The target is an antibiotic biosynthesis monooxygenase, or one domain of it, and the binder is a nanobody.

Target, numbered sequentially from the first residue shown: MIKVMIGFHKKPDSDIQPVLQKLRSFAMTFQGFKGMESLESDEGGSIIVMEFNWESLDHWKAWKASQVQKQILEDAAGLLLDRPKMSVYKVVPLSGWPTGGSLP

Starting nanobody, numbered the same way rather than by an antibody scheme: QVQLVESGGGSVQPGESLRLSCQASGRNLTFPFMAWYRQAPGKQRELVARIGLGGRIDYGDSAWGRFTISRDNTRNTVYLQMTSLNVEDTAVYYCNGDAMRLRGPVEFFDYWGRGTQVTVSS

Computed backbone of the complex, before any changes:
Amino acid sequence: MIKVMIGFHKKPDSDIQPVLQKLRSFAMTFQGFKGMESLESDEGGSIIVMEFNWESLDHWKAWKASQVQKQILEDAAGLLLDRPKMSVYKVVPLSGWPTGGSLP
Amino acid sequence: QVQLVESGGGSVQPGESLRLSCQASGRNLTFPFMAWYRQAPGKQRELVARIGLGGRIDYGDSAWGRFTISRDNTRNTVYLQMTSLNVEDTAVYYCNGDAMRLRGPVEFFDYWGRGTQVTVSS
């Protein structure tokens, strides 16, 4: 399982919700898409973080290389102060409960 | 104006094959998913297969192992290759397209073709 965190630094008064909706709509047409969420700080600000979930790194790479993903981001450039920043993480399960109390 | 136009239907004998095609006409629309549904007399319309722009495929129970869906994204065309046909496959086959604008406001559209008849009989 792969989590990709994409930071969007939006311009003041810009709305990137249509961009996020389009990214989700087309990403779900790819094999291995597991969902996305959008996140913002509880204190506000101009950074929106999109969390993508993919079954594998190869599934993420296929989406990232797609023409539709590139076009959506190119069209969004005017709403942003910077290029989106992407960080890719493997999900590492927490194993065991060493204290004797067990949870299901 | 958007239209989905099916072709390739007809009458065949059991065991034979057919290839259905559906072309979406219309500019400034993108089709995240395109699908084939079918409806036999007296039955509810059912999903045969659905294919995403990115290549994700979902098959309905009736298609498993015998039917193959594919698409040509440059022509907005979806195909259904049907093999080992039997009389229970007799139905009207409908093309479905889930569309949206890639550029501009987010807006979703659902389009259906008029259908093409497939008849399997001795």

The structures and the effects on binding described here are all computed by a prediction model, and real binding may turn out differently.

Our model estimated that G54K greatly diminished binding. G54 lies in CDR2 of the nanobody, where its backbone made two hydrogen bonds to T29 on the target, one of them to the T29 backbone. With lysine there, the model could no longer settle on a reliable placement of the two proteins, so the new contacts cannot be read. A likely reason is that a long, charged side chain was poorly accommodated where glycine had none. The template stayed as it was.

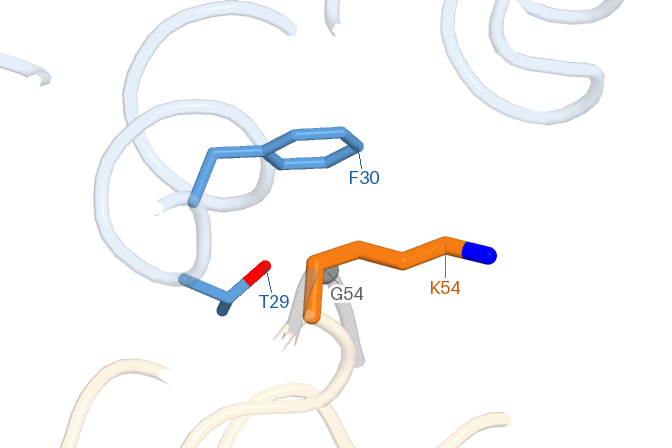
G54K in close-up, with the old side chain in gray, the new one in orange, and target residues T29 and F30 in blue. Throughout, dashed lines are the polar contacts of just the one model drawn; some don't hold up in repeat predictions, and the text doesn't count them.

The interaction made by the M100Y candidate was predicted to lose strength against the template. M100, in CDR3, packed against the target's K22, S25 and F26. Y100 kept its packing on S25 and F26 and added a hydrogen bond to S25, but gave up K22. The extra polar contact evidently did not compensate in the model, perhaps because the rigid aromatic ring could not replace the flexible methionine's contact with K22. M100 was retained.

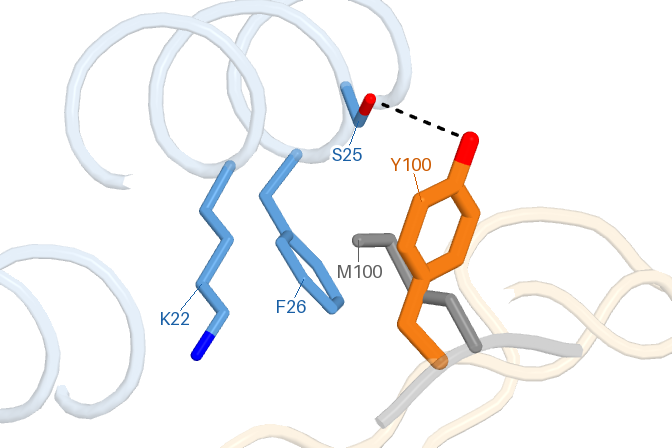
M100Y in close-up, with target residues K22, S25 and F26.

The next candidate combined P32T in CDR1, G52L in CDR2 and G104N in CDR3; relative to the template, predicted binding deteriorated badly. In the template, P32 packed on the target's F26, G52 sat at the edge of contact with T29, and the backbone of G104 hydrogen-bonded to K22. No dependable arrangement of the complex emerged for the triple variant, so the fate of these contacts is unknown. Each substitution enlarged a side chain or made it more polar, but the three came together and the damage cannot be assigned to any one. None was carried forward.

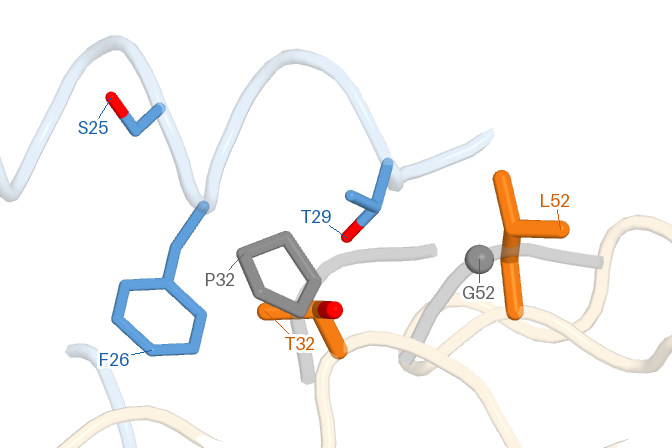
P32T and G52L in close-up, with target residues S25, F26 and T29.

Our model estimated that L102Q, R103Q and G104Q together diminished binding. These are neighbors in CDR3. L102 had packed against F26, V68, Q71 and I72 of the target while its backbone hydrogen-bonded to K22; R103 formed a salt bridge with D75; and the G104 backbone also bonded to K22. Afterwards Q102 only grazed K22, and neither Q103 nor Q104 held a steady contact. Packing by the unchanged L53, M100 and V106 shrank as well. Glutamine is neither greasy like leucine nor charged like arginine, which probably explains part of the loss, though this candidate could not say which position mattered most. The template was unchanged.

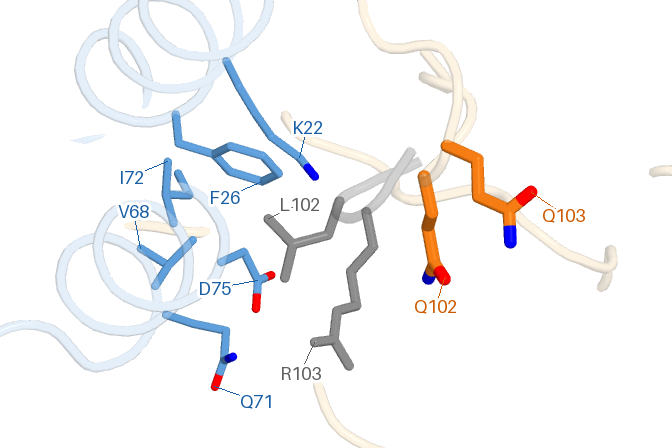
L102Q and R103Q in close-up, with target residues K22, F26, V68, Q71, I72 and D75.

The interaction made by the G54F candidate was predicted to lose much of its strength against the template. Here the pose was readable. F54 kept the backbone-to-backbone hydrogen bond with the target's T29 but lost the second bond to that residue. Its ring packed on F30 and V68, while the neighboring L53 lost its own packing on V68. New hydrophobic contact therefore did not rescue the design. As with lysine, the added bulk at this glycine is the simplest suspect. G54 stayed.

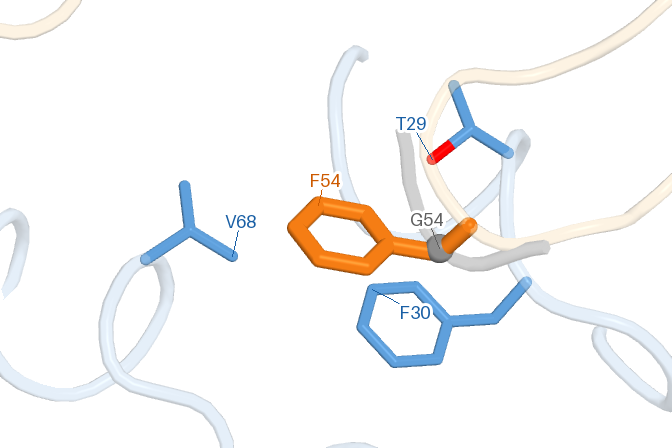
G54F in close-up, with target residues T29, F30 and V68.

L102Q was then tried alone; relative to the template, predicted binding deteriorated. Q102 kept the backbone hydrogen bond to the target's K22 but lost all of the leucine's packing on F26, V68, Q71 and I72. The backbone bond from G104 to K22 disappeared too, and F108 gained packing on S25. The likely cause is the replacement of a greasy side chain by a polar one. This single substitution was enough to weaken the prediction, so L102 probably contributed to the earlier glutamine result. The leucine was kept.

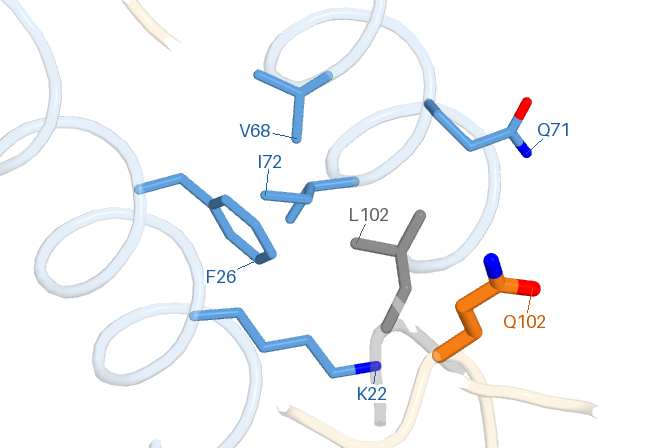
L102Q in close-up, with target residues K22, F26, V68, Q71 and I72.

Our model estimated that D110N boosted binding. Position 110 is in CDR3, but neither the aspartate nor the asparagine held a steady contact with the target. The substitution removes a negative charge at nearly constant size, yet the contacts do not explain the gain. N110 was carried forward, and the template from here on contained it.

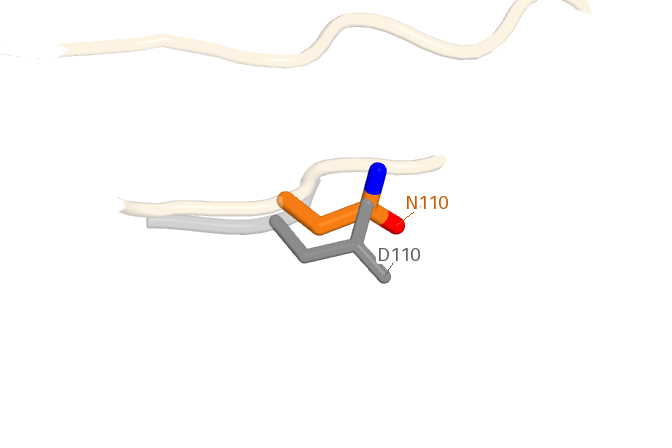
D110N in close-up, with no target residue near enough to be drawn.

The interaction made by the I57Q, G104Q and F108Q candidate was predicted to lose strength against this new template. I57 in CDR2 had brushed the target's Q31, and F108 in CDR3 had brushed S25; both glutamines did the same. Q104 preserved the backbone hydrogen bond to K22. The visible loss was at the unchanged M100, which no longer packed on K22 or S25. Two of the three substitutions replaced hydrophobic side chains with polar ones, which may have contributed, but their effects cannot be separated. All three were dropped.

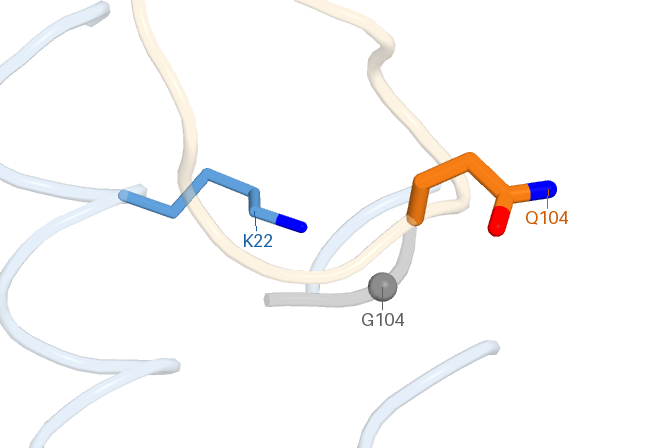
G104Q in close-up, with target residue K22.

The next candidate carried G54D and G55L in CDR2 with M100R in CDR3; relative to the template, predicted binding deteriorated badly. G54 and G55 had both hydrogen-bonded through their backbones to the target's T29, and M100 had packed on K22, S25 and F26. The model gave no trustworthy complex for the variant. Arginine at position 100 would place a positive charge in a region that includes the positively charged K22, a plausible penalty, but the two altered glycines could equally be responsible. The template stood.

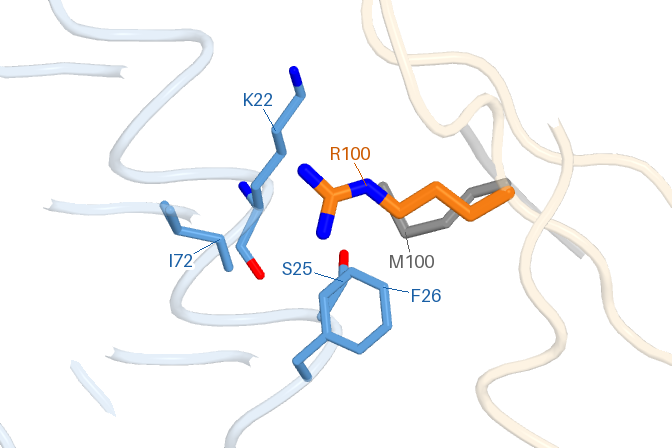
M100R laid onto the earlier design's pose, with target residues K22, S25, F26 and I72.

Our model estimated that F33Y, I57T and G104K together greatly diminished binding. F33, in CDR1, had packed on the target's M28 and T29. Y33 still packed on T29 and its side chain hydrogen-bonded to the M28 backbone. T57 continued to brush Q31, and K104 kept its backbone bond to K22. The side chain of R56 even gained hydrogen bonds to the backbones of M28 and the target's own F33. Against that, M100 lost S25 and V106 lost P18. These modest losses do not account for so large a drop, and no single substitution can be blamed. None was kept.

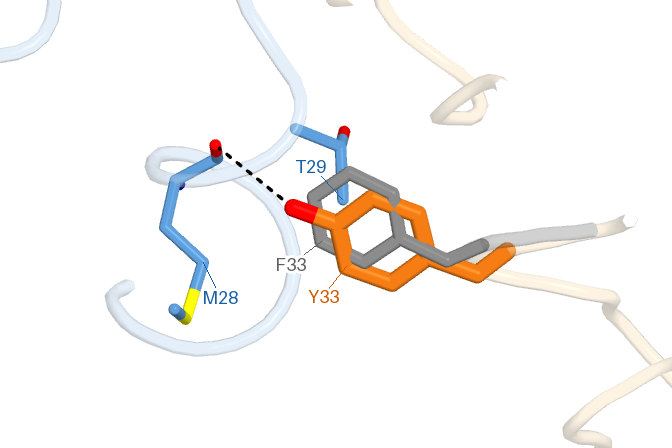
F33Y in close-up, with target residues M28 and T29.

The interaction made by the N28T, F31Y and P32L candidate was predicted to gain strength over the template. All three positions belong to CDR1. Residues 28 and 31 had no steady contact with the target before or after. P32 had packed only on F26, whereas L32 packed on S25, F26 and T29. Around it, L53 exchanged V68 for T29, M100 let go of S25, and F108 picked S25 up. The broader hydrophobic contact of leucine is a reasonable explanation, although the other two substitutions were not tested separately. T28, Y31 and L32 joined N110 in the template.

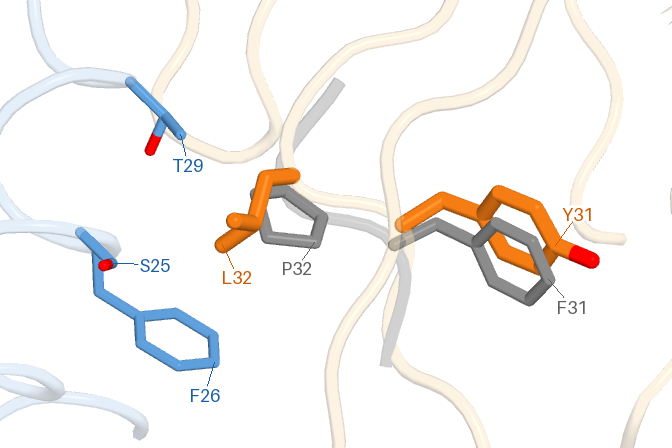
P32L and F31Y in close-up, with target residues S25, F26 and T29.

F33I came next; relative to the template, predicted binding deteriorated badly. F33 had packed on the target's M28 and T29, while I33 merely grazed T29, and L53 lost its packing on T29. Isoleucine is hydrophobic too, so greasiness alone was apparently not enough; the smaller, non-aromatic side chain probably could not cover the same surface. F33 was retained.

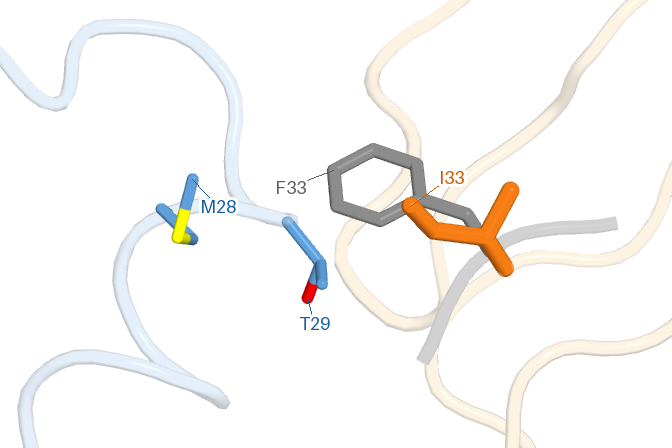
F33I in close-up, with target residues M28 and T29.

Our model estimated that G54A, R56P and G104S together greatly diminished binding. R56, in CDR2, had made a backbone-to-backbone hydrogen bond with the target's T29 and packed on T29 and F30; G54 and G104 supplied backbone bonds to T29 and K22. The complex could not be placed reliably, so none of these contacts can be followed. Proline has no backbone hydrogen to donate and restricts the chain, which may have hurt at position 56, but the alanine and serine came along with it. The template remained.

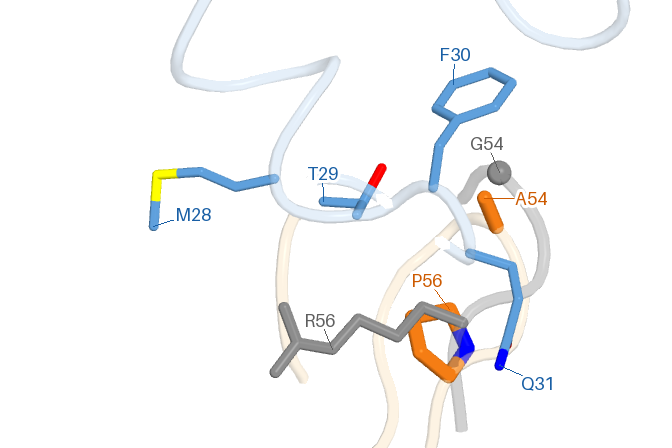
R56P and G54A in close-up, with target residues M28, T29, F30 and Q31.

The interaction made by the L53F candidate was predicted to keep roughly the strength of the template. L53, in CDR2, packed on the target's F26 and T29; F53 held both and added V68. Elsewhere L102 lost Q71 and F108 lost S25. Gains and losses may simply have offset one another. With no clear advantage, F53 was not carried forward.

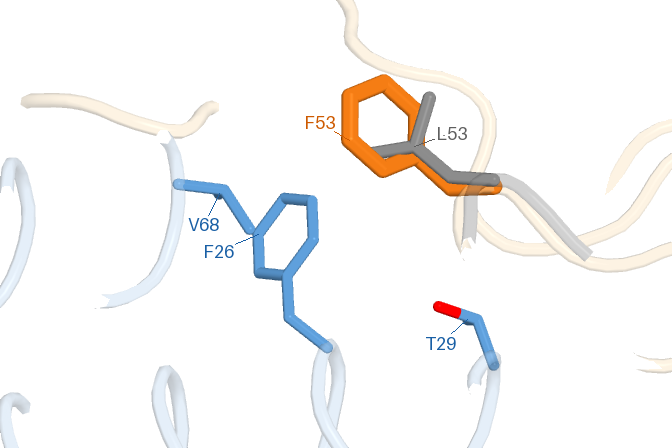
L53F in close-up, with target residues F26, T29 and V68.

The next candidate joined L32I in CDR1 to R101S and L102M in CDR3; relative to the template, predicted binding deteriorated. I32 only skimmed S25, F26 and T29, where L32 had packed firmly. M102 packed on K22 and F26 but lost Q71, I72 and the backbone bond to K22. R101 had barely reached K22, and S101 made no steady contact. The salt bridge from R103 to D75 and the G104 backbone bond to K22 also vanished, while M100 regained S25. Poorer hydrophobic fit at 32 and 102 is a fair inference, but their shares cannot be divided. All three were rejected.

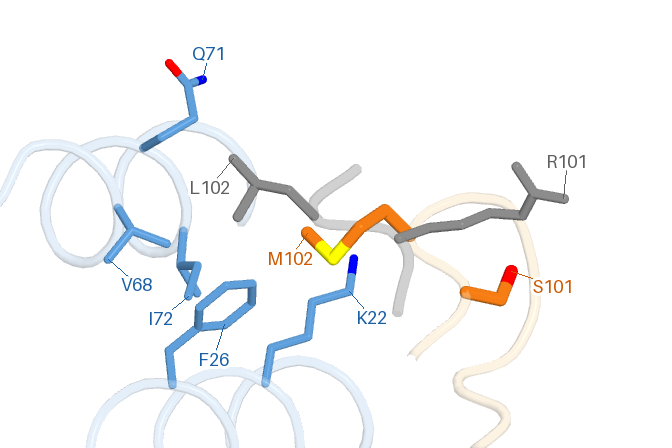
L102M and R101S in close-up, with target residues K22, F26, V68, Q71 and I72.

Our model estimated that F33Y, G52S and R101Y together left binding about the same. Y33 packed on the target's T29 but no longer on M28. S52 packed on T29 and its side chain hydrogen-bonded to the T29 backbone. Y101 brushed K22 and F26. R56 gained a side-chain bond to the M28 backbone and packing on Q31, and the G55 backbone bonded to Q31 instead of T29. In exchange, G54 lost one of its bonds to T29, and L53 lost its packing there. The contacts were redistributed, which may be why the total hardly moved. The template was left alone.

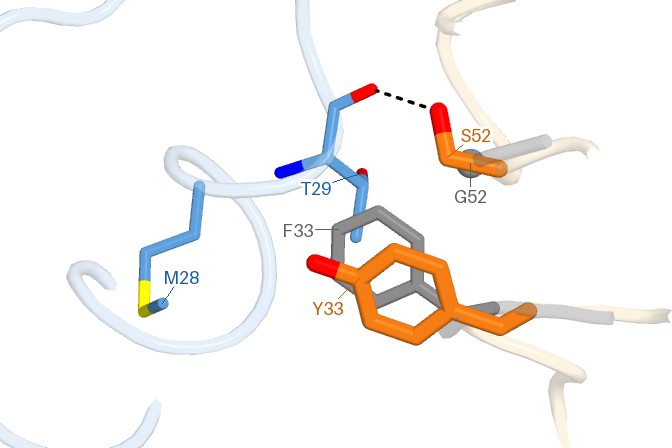
F33Y and G52S in close-up, with target residues M28 and T29.

The interaction made by the L32F candidate was predicted to lose much of its strength against the template. F32 kept F26 and T29 on the target but lost S25. L53 also lost T29 and F108 lost S25, while L102 gained V68. The larger, rigid ring probably fitted less well than leucine and disturbed its neighbors. L32 stayed.

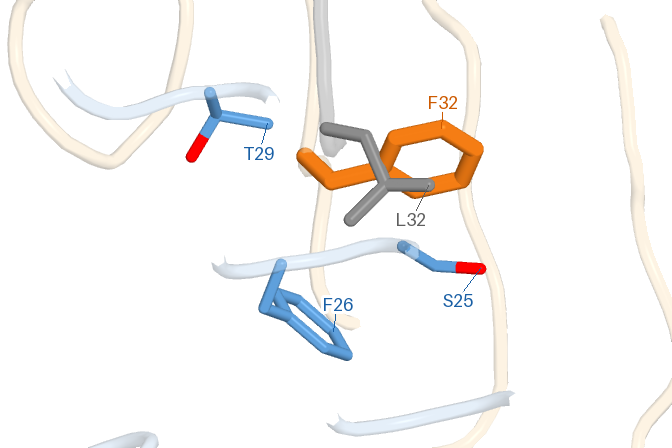
L32F in close-up, with target residues S25, F26 and T29.

T30Q, G54P and L102S formed the next candidate; relative to the template, predicted binding deteriorated badly. T30, in CDR1, had packed on the target's F26; G54 had bonded to T29; and L102 had packed on F26, Q71 and I72 while bonding to K22. No reliable pose was obtained. Loss of leucine's hydrophobic surface at 102 may have contributed, but the combination hides each share. The template was unchanged.

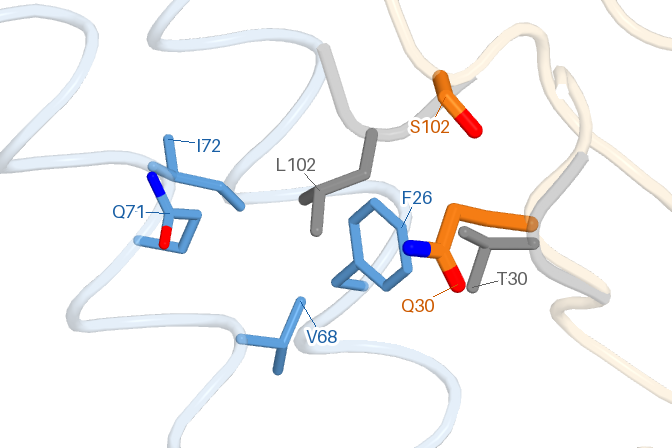
L102S and T30Q in close-up, with target residues F26, V68, Q71 and I72.

Our model estimated that F33I, G54W and I57V together greatly diminished binding. The template's F33 packed on the target's M28 and T29, G54 bonded to T29, and I57 brushed Q31. Again the model could not place the partners with confidence. F33I had already been strongly unfavorable alone, so it may well have contributed here, with the bulky tryptophan a second suspect. None of the three was adopted.

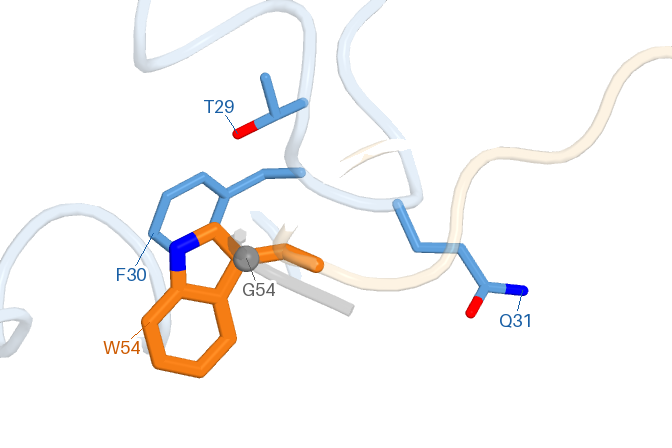
G54W in close-up, with target residues T29, F30 and Q31.

The best design overall therefore carried four substitutions relative to the start: N28T, F31Y, P32L and D110N. It was predicted to bind better than the starting nanobody.

Final nanobody: QVQLVESGGGSVQPGESLRLSCQASGRTLTYLFMAWYRQAPGKQRELVARIGLGGRIDYGDSAWGRFTISRDNTRNTVYLQMTSLNVEDTAVYYCNGDAMRLRGPVEFFNYWGRGTQVTVSS

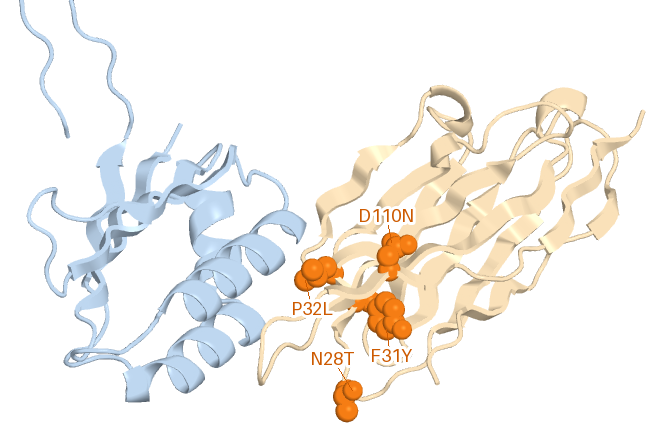
The whole final complex, with the target in pale blue, the binder in pale orange, and the side chains that differ from the start as orange spheres.

Taken together, the predictions favor a binder that lays a hydrophobic surface over F26 and its helical neighbors on the target, and anchors it with backbone hydrogen bonds to T29 and K22. At position 32, leucine looked best: phenylalanine alone was much worse, and isoleucine was worse in combination. Position 33 favored phenylalanine over isoleucine; tyrosine appeared in one neutral and one very poor combination, so it remains uncertain. Position 53 accepted leucine or phenylalanine about equally.

In CDR3, the predictions favor leucine at 102, facing F26, Q71 and I72. Glutamine there was unfavorable alone, and methionine and serine appeared only in weaker combinations. Methionine at 100 was preferred to tyrosine. Arginine at 103 is worth keeping for its salt bridge with D75, though its replacement was never tested alone.

Glycine at 54 is the clearest position to leave alone: lysine and phenylalanine were each strongly unfavorable, and every combination that changed it also fared much worse. Changes at G104 always accompanied weaker predictions, but never in isolation, so caution is wiser than a firm rule. G52 tolerated serine in one neutral combination. Finally, asparagine at 110 was favored without touching the target, a reminder that visible contacts do not account for every predicted gain.